Interviewer: What surface does this minibinder cover on the head-tail adaptor protein of Sphingomonas sp. Leaf67?

The target is: MDPFAMAIDAQYRAPGSVAADYWAGGGTLPPVPVRIIRSRPDRIERFAGFQIDVRTETFEVRRSEVAQPVIGDLIAVGDERFEVLIEPQIDVEGLSWIMLAEPRA

The starting binder is: SLEEMYAYLEFLQNTFKGVLKAYSEMVKESTSENKVRQIKNRMPRLMGVLDLIPEMKEVVKKLMQ

Predicted structure:
Amino acid sequence: MDPFAMAIDAQYRAPGSVAADYWAGGGTLPPVPVRIIRSRPDRIERFAGFQIDVRTETFEVRRSEVAQPVIGDLIAVGDERFEVLIEPQIDVEGLSWIMLAEPRA
Amino acid sequence: SLEEMYAYLEFLQNTFKGVLKAYSEMVKESTSENKVRQIKNRMPRLMGVLDLIPEMKEVVKKLMQ
Repeated sequence: MDPFAMAIDAQYRAPGSVAADYWAGGGTLPPVPVRIIRSRPDRIERFAGFQIDVRTETFEVRRSEVAQPVIGDLIAVGDERFEVLIEPQIDVEGLSWIMLAEPRA
Repeated sequence: SLEEMYAYLEFLQNTFKGVLKAYSEMVKESTSENKVRQIKNRMPRLMGVLDLIPEMKEVVKKLMQ
């Protein structure tokens, strides 16, 4: 068992993670349940997105749950809806995707 | 079993301490600002998980009595 994968999985089971539904394929595929970690945008993303909604958030999801996220994918957390704005970036370990997504009404 | 659960918690504790040590060494050796930032974001999350394990071990230990 890869200890780095075990450590990542533990973080996604901890209270800092939330359940969500994910529409892959630029939002065209059927939704699947995933665990995500939400946070405020990185300073670089806020700079690059000078016209982004102030409620835009950074989402992380394991590669084992979403193999190839793309711009236009949809994320639902309860009643909140988000669309992926920029090309997702894989993390340094190759285990989690890091995504910037804007709210949808 | 409870004894197997306790042993697994010890295994996880040792494993995650090792991962934290590896993260610390990666931060010291990396020239990539993005890589360092991502690892530094991961370390507090894993430390939080590690803080829970002693409490879980105590619960299991009490149930074994």

Designer: Two binder helices cover a largely nonpolar target helix, from P3 to Q11, along with a loop bearing D91, V92 and E93 and nearby strand residues I37, E60 and I98. Every structure and outcome here is computed, with no experimental confirmation.

Interviewer: Taking the start as our reference, the design to beat, what does the binder swap F16L do?

Designer: F16, in the first helix, rests against target M6, A7 and A10. The mutant scores above the start and becomes the reference. Leucine keeps only A7, but binder Y8 and L12 now reach target M6, and Y8 hydrogen-bonds to target R13, which may compensate.

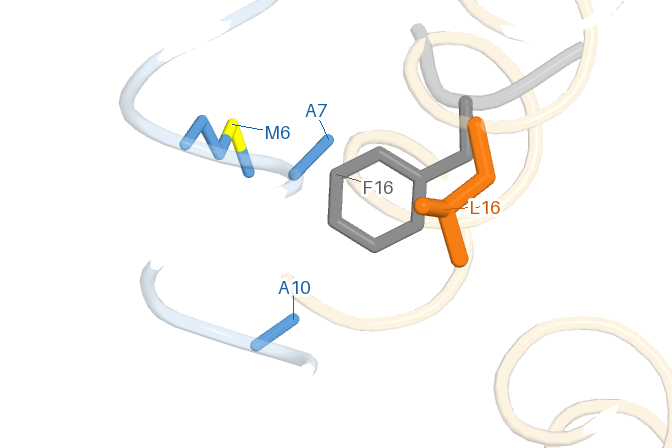
F16L, with the old side chain gray, the new one orange, and target M6, A7 and A10 blue. Each close-up shows one of several predicted models, with close polar atoms joined by dashes; the discussion ignores those that don't recur across predictions.

Interviewer: And Q38H, in the second helix?

Designer: Q38 touches target D91, V92 and I98 and hydrogen-bonds to the V92 backbone. The swap is computed to be unfavorable and is dropped. Histidine retains only I98, probably because its ring cannot place a donor where the glutamine amide does.

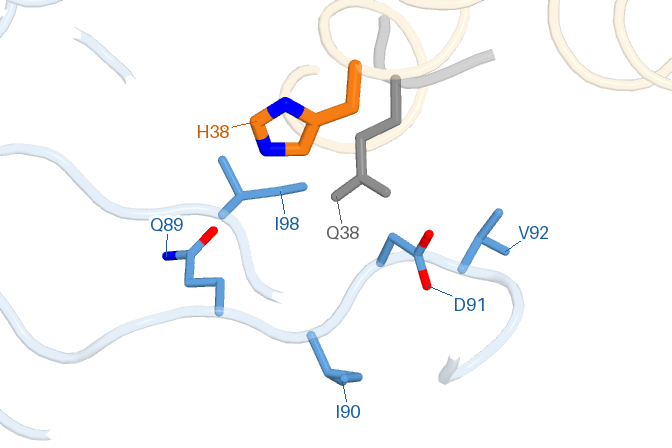
Q38H beside target D91, V92 and I98.

Interviewer: What about R42W?

Designer: R42 lies against target I8 and forms a salt bridge with D91. This mutant scores far below the reference. It has no reliably predicted placement; lost charge and added bulk are both plausible causes.

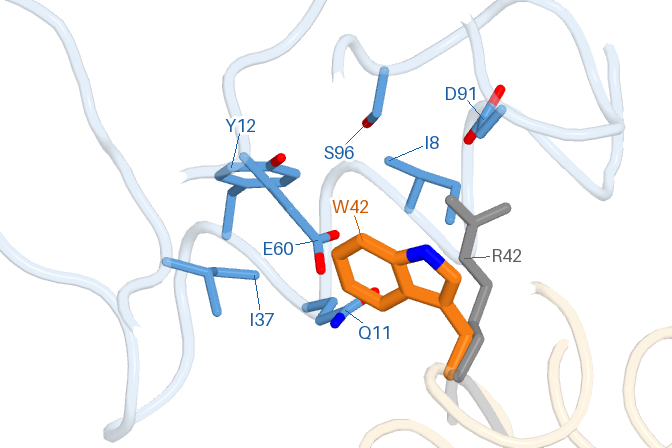
R42W overlaid on the reference pose, near target I8 and D91.

Interviewer: And R42K?

Designer: Starting from the same arginine contacts, this swap is computed to be favorable and is kept. Lysine gives up target I8, touches V92, and pairs with both D91 and E93. Its shorter, still positive side chain seems to suit the acidic loop.

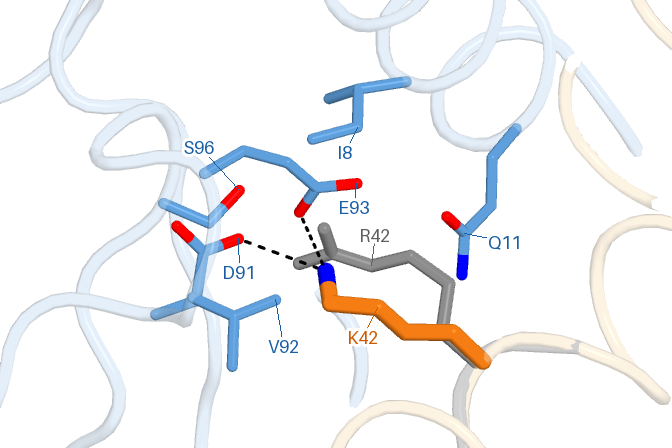
R42K with target I8, D91, V92 and E93.

Interviewer: What happens with L16F, restoring the original residue?

Designer: L16 touches only target A7. The mutant scores above the reference, so phenylalanine is carried forward. It spans target M6, A7 and A10 again, while binder M26 regains target F4. The preference has reversed now that binder position 42 is lysine, which suggests context matters, though the contacts don't explain how.

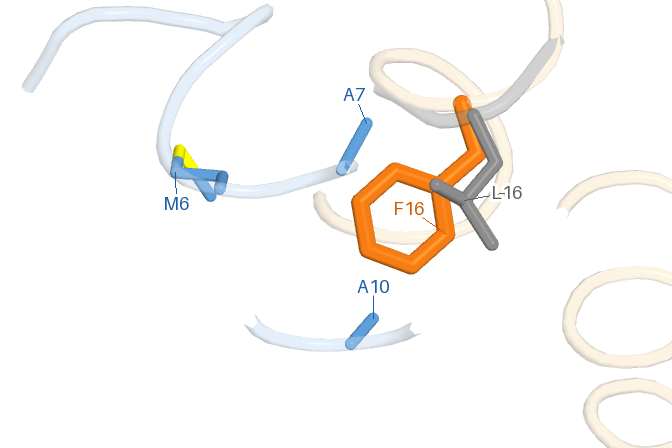
L16F against target M6, A7 and A10.

Interviewer: How about L12F, V19I, Y23D and I39T together?

Designer: V19 covers target P3, F4 and A7, and Y23 leans on target F4 and hydrogen-bonds to E93. L12 and I39 just graze target M6 and V92, respectively. The combination is computed to be strongly unfavorable and is discarded. No dependable complex emerges. Replacing tyrosine with an acid near target E93 is a suspect, but no swap is isolated.

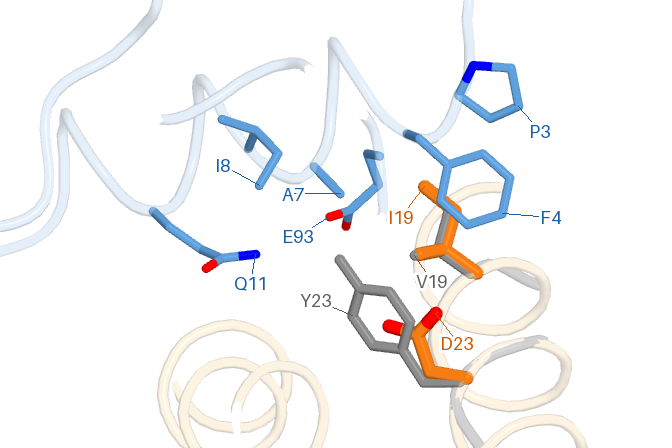
V19I and Y23D overlaid on the reference pose, near target P3, F4, A7 and E93.

Interviewer: And K35I, I39V, P44G and V59E together?

Designer: K35 touches target V92, I39 brushes it, and binder P44 and V59 make no lasting target contact. This mutant scores above the reference, and all four swaps stay. I35 and V39 both sit against target V92, binder R45 gains a hydrogen bond to target Q11, and G44 and E59 remain off the interface. A better nonpolar fit around V92 may help, but the credit belongs to the set.

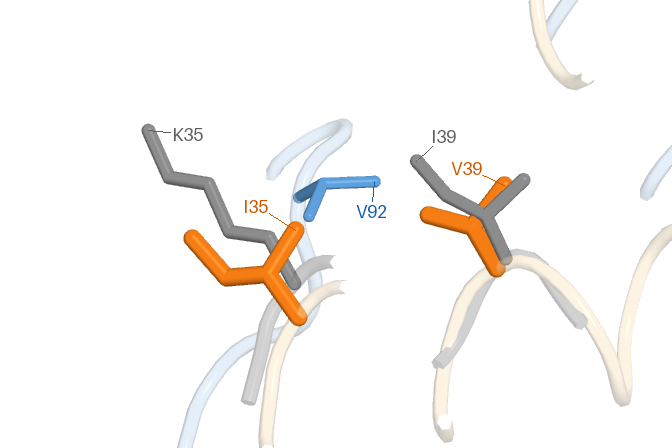
K35I and I39V beside target V92.

Interviewer: What does Q38Y do?

Designer: Q38 contacts target D91 and I98 and still bonds to the V92 backbone. Tyrosine scores far below it, so glutamine stays. The ring keeps both packing partners but loses the hydrogen bond. Histidine loses it too, suggesting that this bond matters.

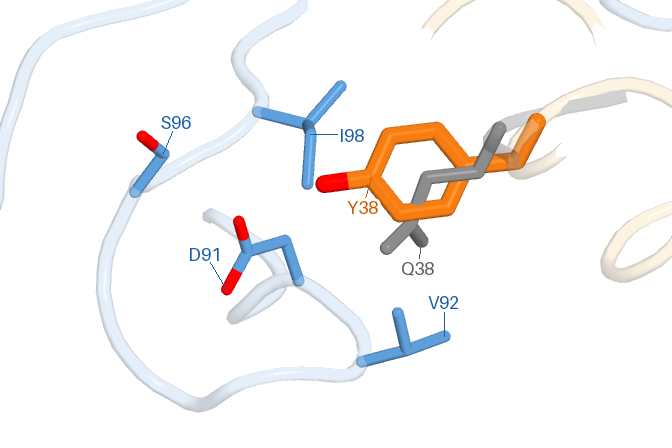
Q38Y among target D91, V92 and I98.

Interviewer: And K42Y?

Designer: K42 bridges target D91 and E93. The swap is computed to be highly unfavorable, and lysine remains. The binder's placement becomes uncertain, plausibly because a neutral ring cannot replace those charge pairs.

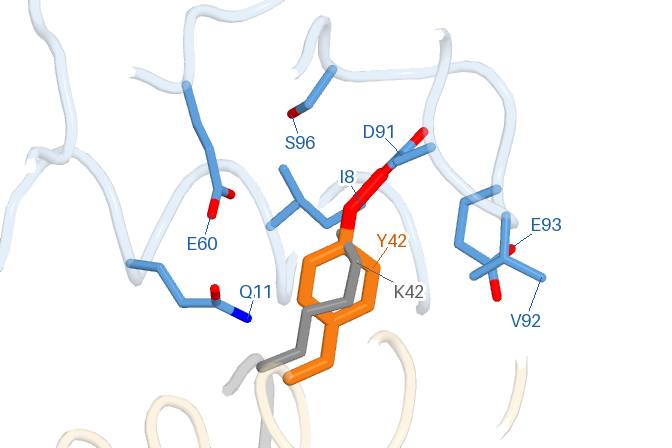
K42Y near target D91 and E93.

Interviewer: What about combining L12S, V19M, A22V and V49L?

Designer: L12 skims target M6, V19 meets target P3, F4 and A7, A22 touches target F4, and V49 touches target A10. Scoring far below the reference, the mutant is set aside. It lacks a trustworthy docked arrangement. Three swaps enlarge side chains facing the target helix, so crowding is possible, but their effects cannot be separated.

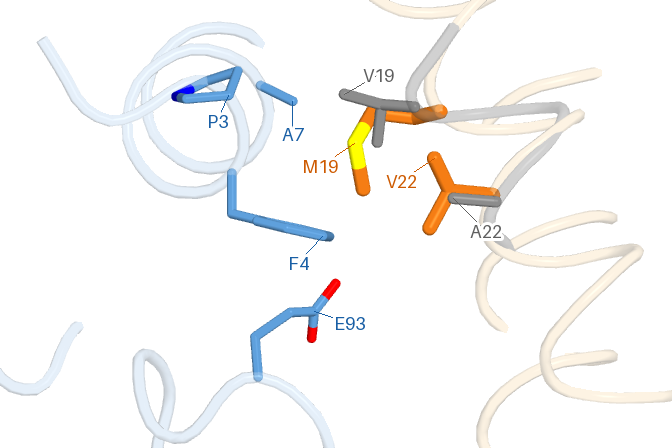
V19M and A22V with target P3, F4 and A7.

Interviewer: How does M26V fare?

Designer: M26 rests on target F4. The mutant scores about level with the reference, which stays unchanged. Valine makes no persistent target contact, so methionine's contribution looks dispensable, perhaps because binder V19, A22 and Y23 already cover that ring.

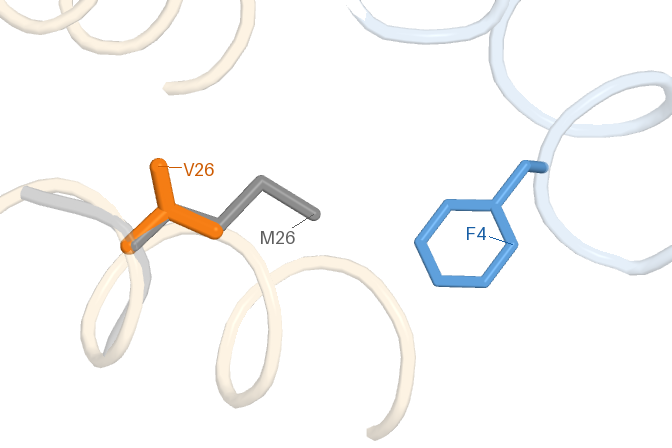
M26V beside target F4.

Interviewer: And K42A?

Designer: The lysine pairs with target D91 and E93. Alanine scores far below it and is not kept. Again the complex cannot be placed with confidence. Since a small residue suffers as the large rings do, losing the positive charge is the likeliest shared cause.

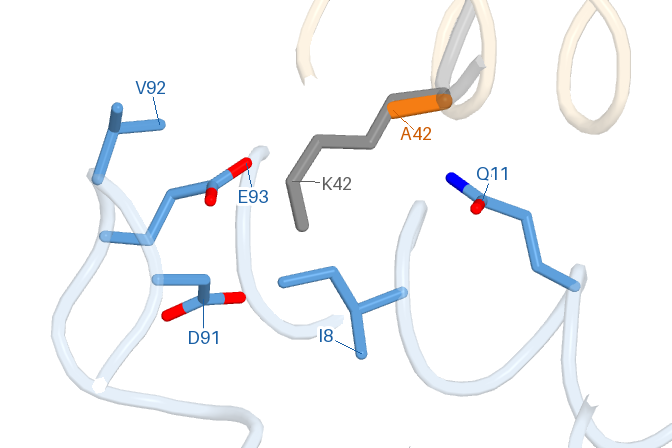
K42A overlaid on the reference pose, near target D91 and E93.

Interviewer: What about R45S, a helical turn along?

Designer: R45 lies against target Q11 and I37, hydrogen-bonds to Q11, and forms a salt bridge with E60. This swap is computed to be strongly unfavorable, so arginine stays. Serine merely touches Q11, presumably lacking the reach and charge for the rest.

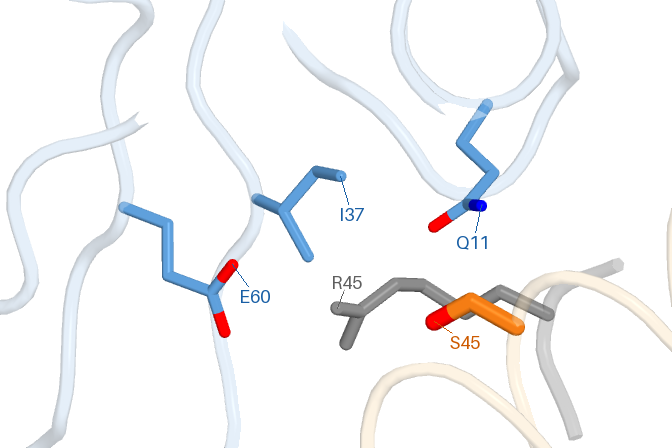
R45S with target Q11, I37 and E60.

Interviewer: And L52F?

Designer: L52 has no consistent partner on the target. The swap is computed to be roughly neutral and is not adopted. Phenylalanine finds no partner either, which probably explains the indifference.

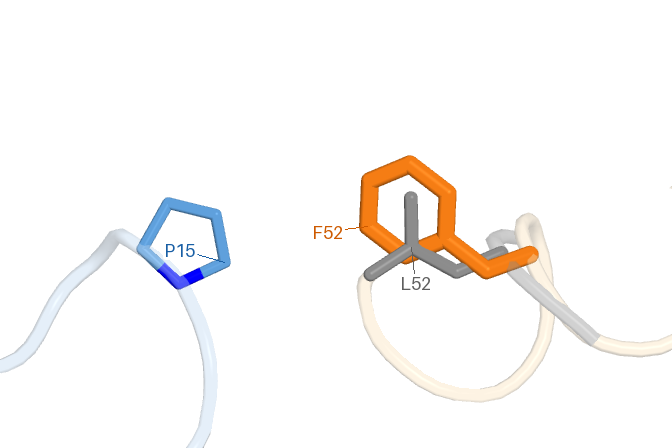
L52F with target P15.

Interviewer: What does F16M do?

Designer: F16 spans target M6, A7 and A10. The mutant scores far below the reference, leaving phenylalanine in place. Methionine keeps only A7, although binder K42 gains target V92 and binder V49 gains target Q11. Reduced coverage may contribute, but leucine also keeps only A7 and is favorable in the starting background, so that is an incomplete explanation.

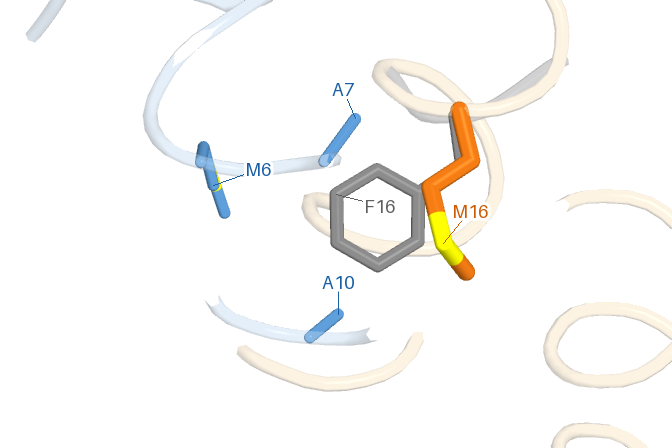
F16M against target M6, A7 and A10.

Interviewer: And Y23R?

Designer: Y23 contacts target F4 and hydrogen-bonds to E93. Arginine scores far below tyrosine and is dropped. It forms a salt bridge with target E93 and a hydrogen bond to Q11, but leaves F4, while binder R45 loses its own bond to Q11. The new polar contacts apparently cannot repay those losses.

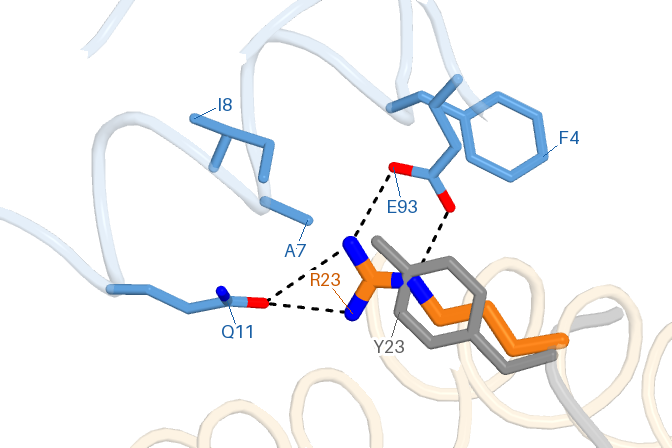
Y23R among target F4, Q11 and E93.

Interviewer: Which design comes out best overall?

Designer: The one carrying K35I, I39V, R42K, P44G and V59E. It scores far above the start, with a confidently predicted interface.

Its sequence is: SLEEMYAYLEFLQNTFKGVLKAYSEMVKESTSENIVRQVKNKMGRLMGVLDLIPEMKEEVKKLMQ

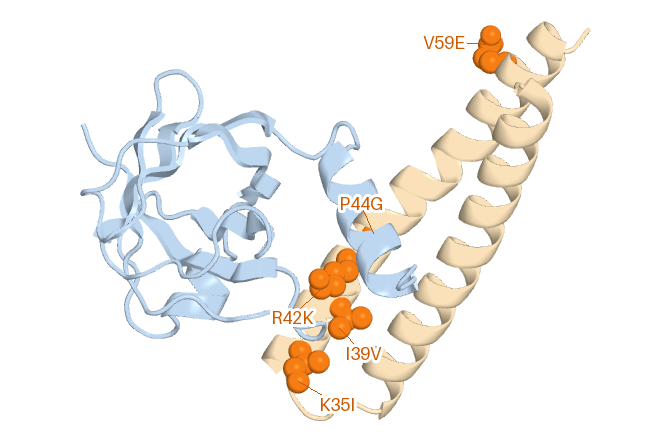
The final complex, with the target pale blue, the binder pale orange, and side chains that differ from the start as orange spheres.

Interviewer: So what does this target want from a binder?

Designer: The predictions favor nonpolar cover for the target helix. In the final background, that means phenylalanine at binder position 16, over target M6, A7 and A10, and tyrosine at 23, reaching both target F4 and E93. Compact binder residues V19, A22 and V49 complete that face, though they are only changed in groups.

Along the binder's second helix, the predictions favor glutamine at 38 for the target's V92 backbone, a positive charge at 42, preferably lysine, for target D91 and E93, and arginine at 45 for target Q11 and E60. Branched nonpolar residues at binder 35 and 39 belong to a favorable set, while the swaps at 26 and 52 make little difference.

The changes to avoid are neutral residues at 42, rings at 38, a short side chain at 45, methionine at 16, and trading the ring at 23 for a charge, even one that adds a salt bridge.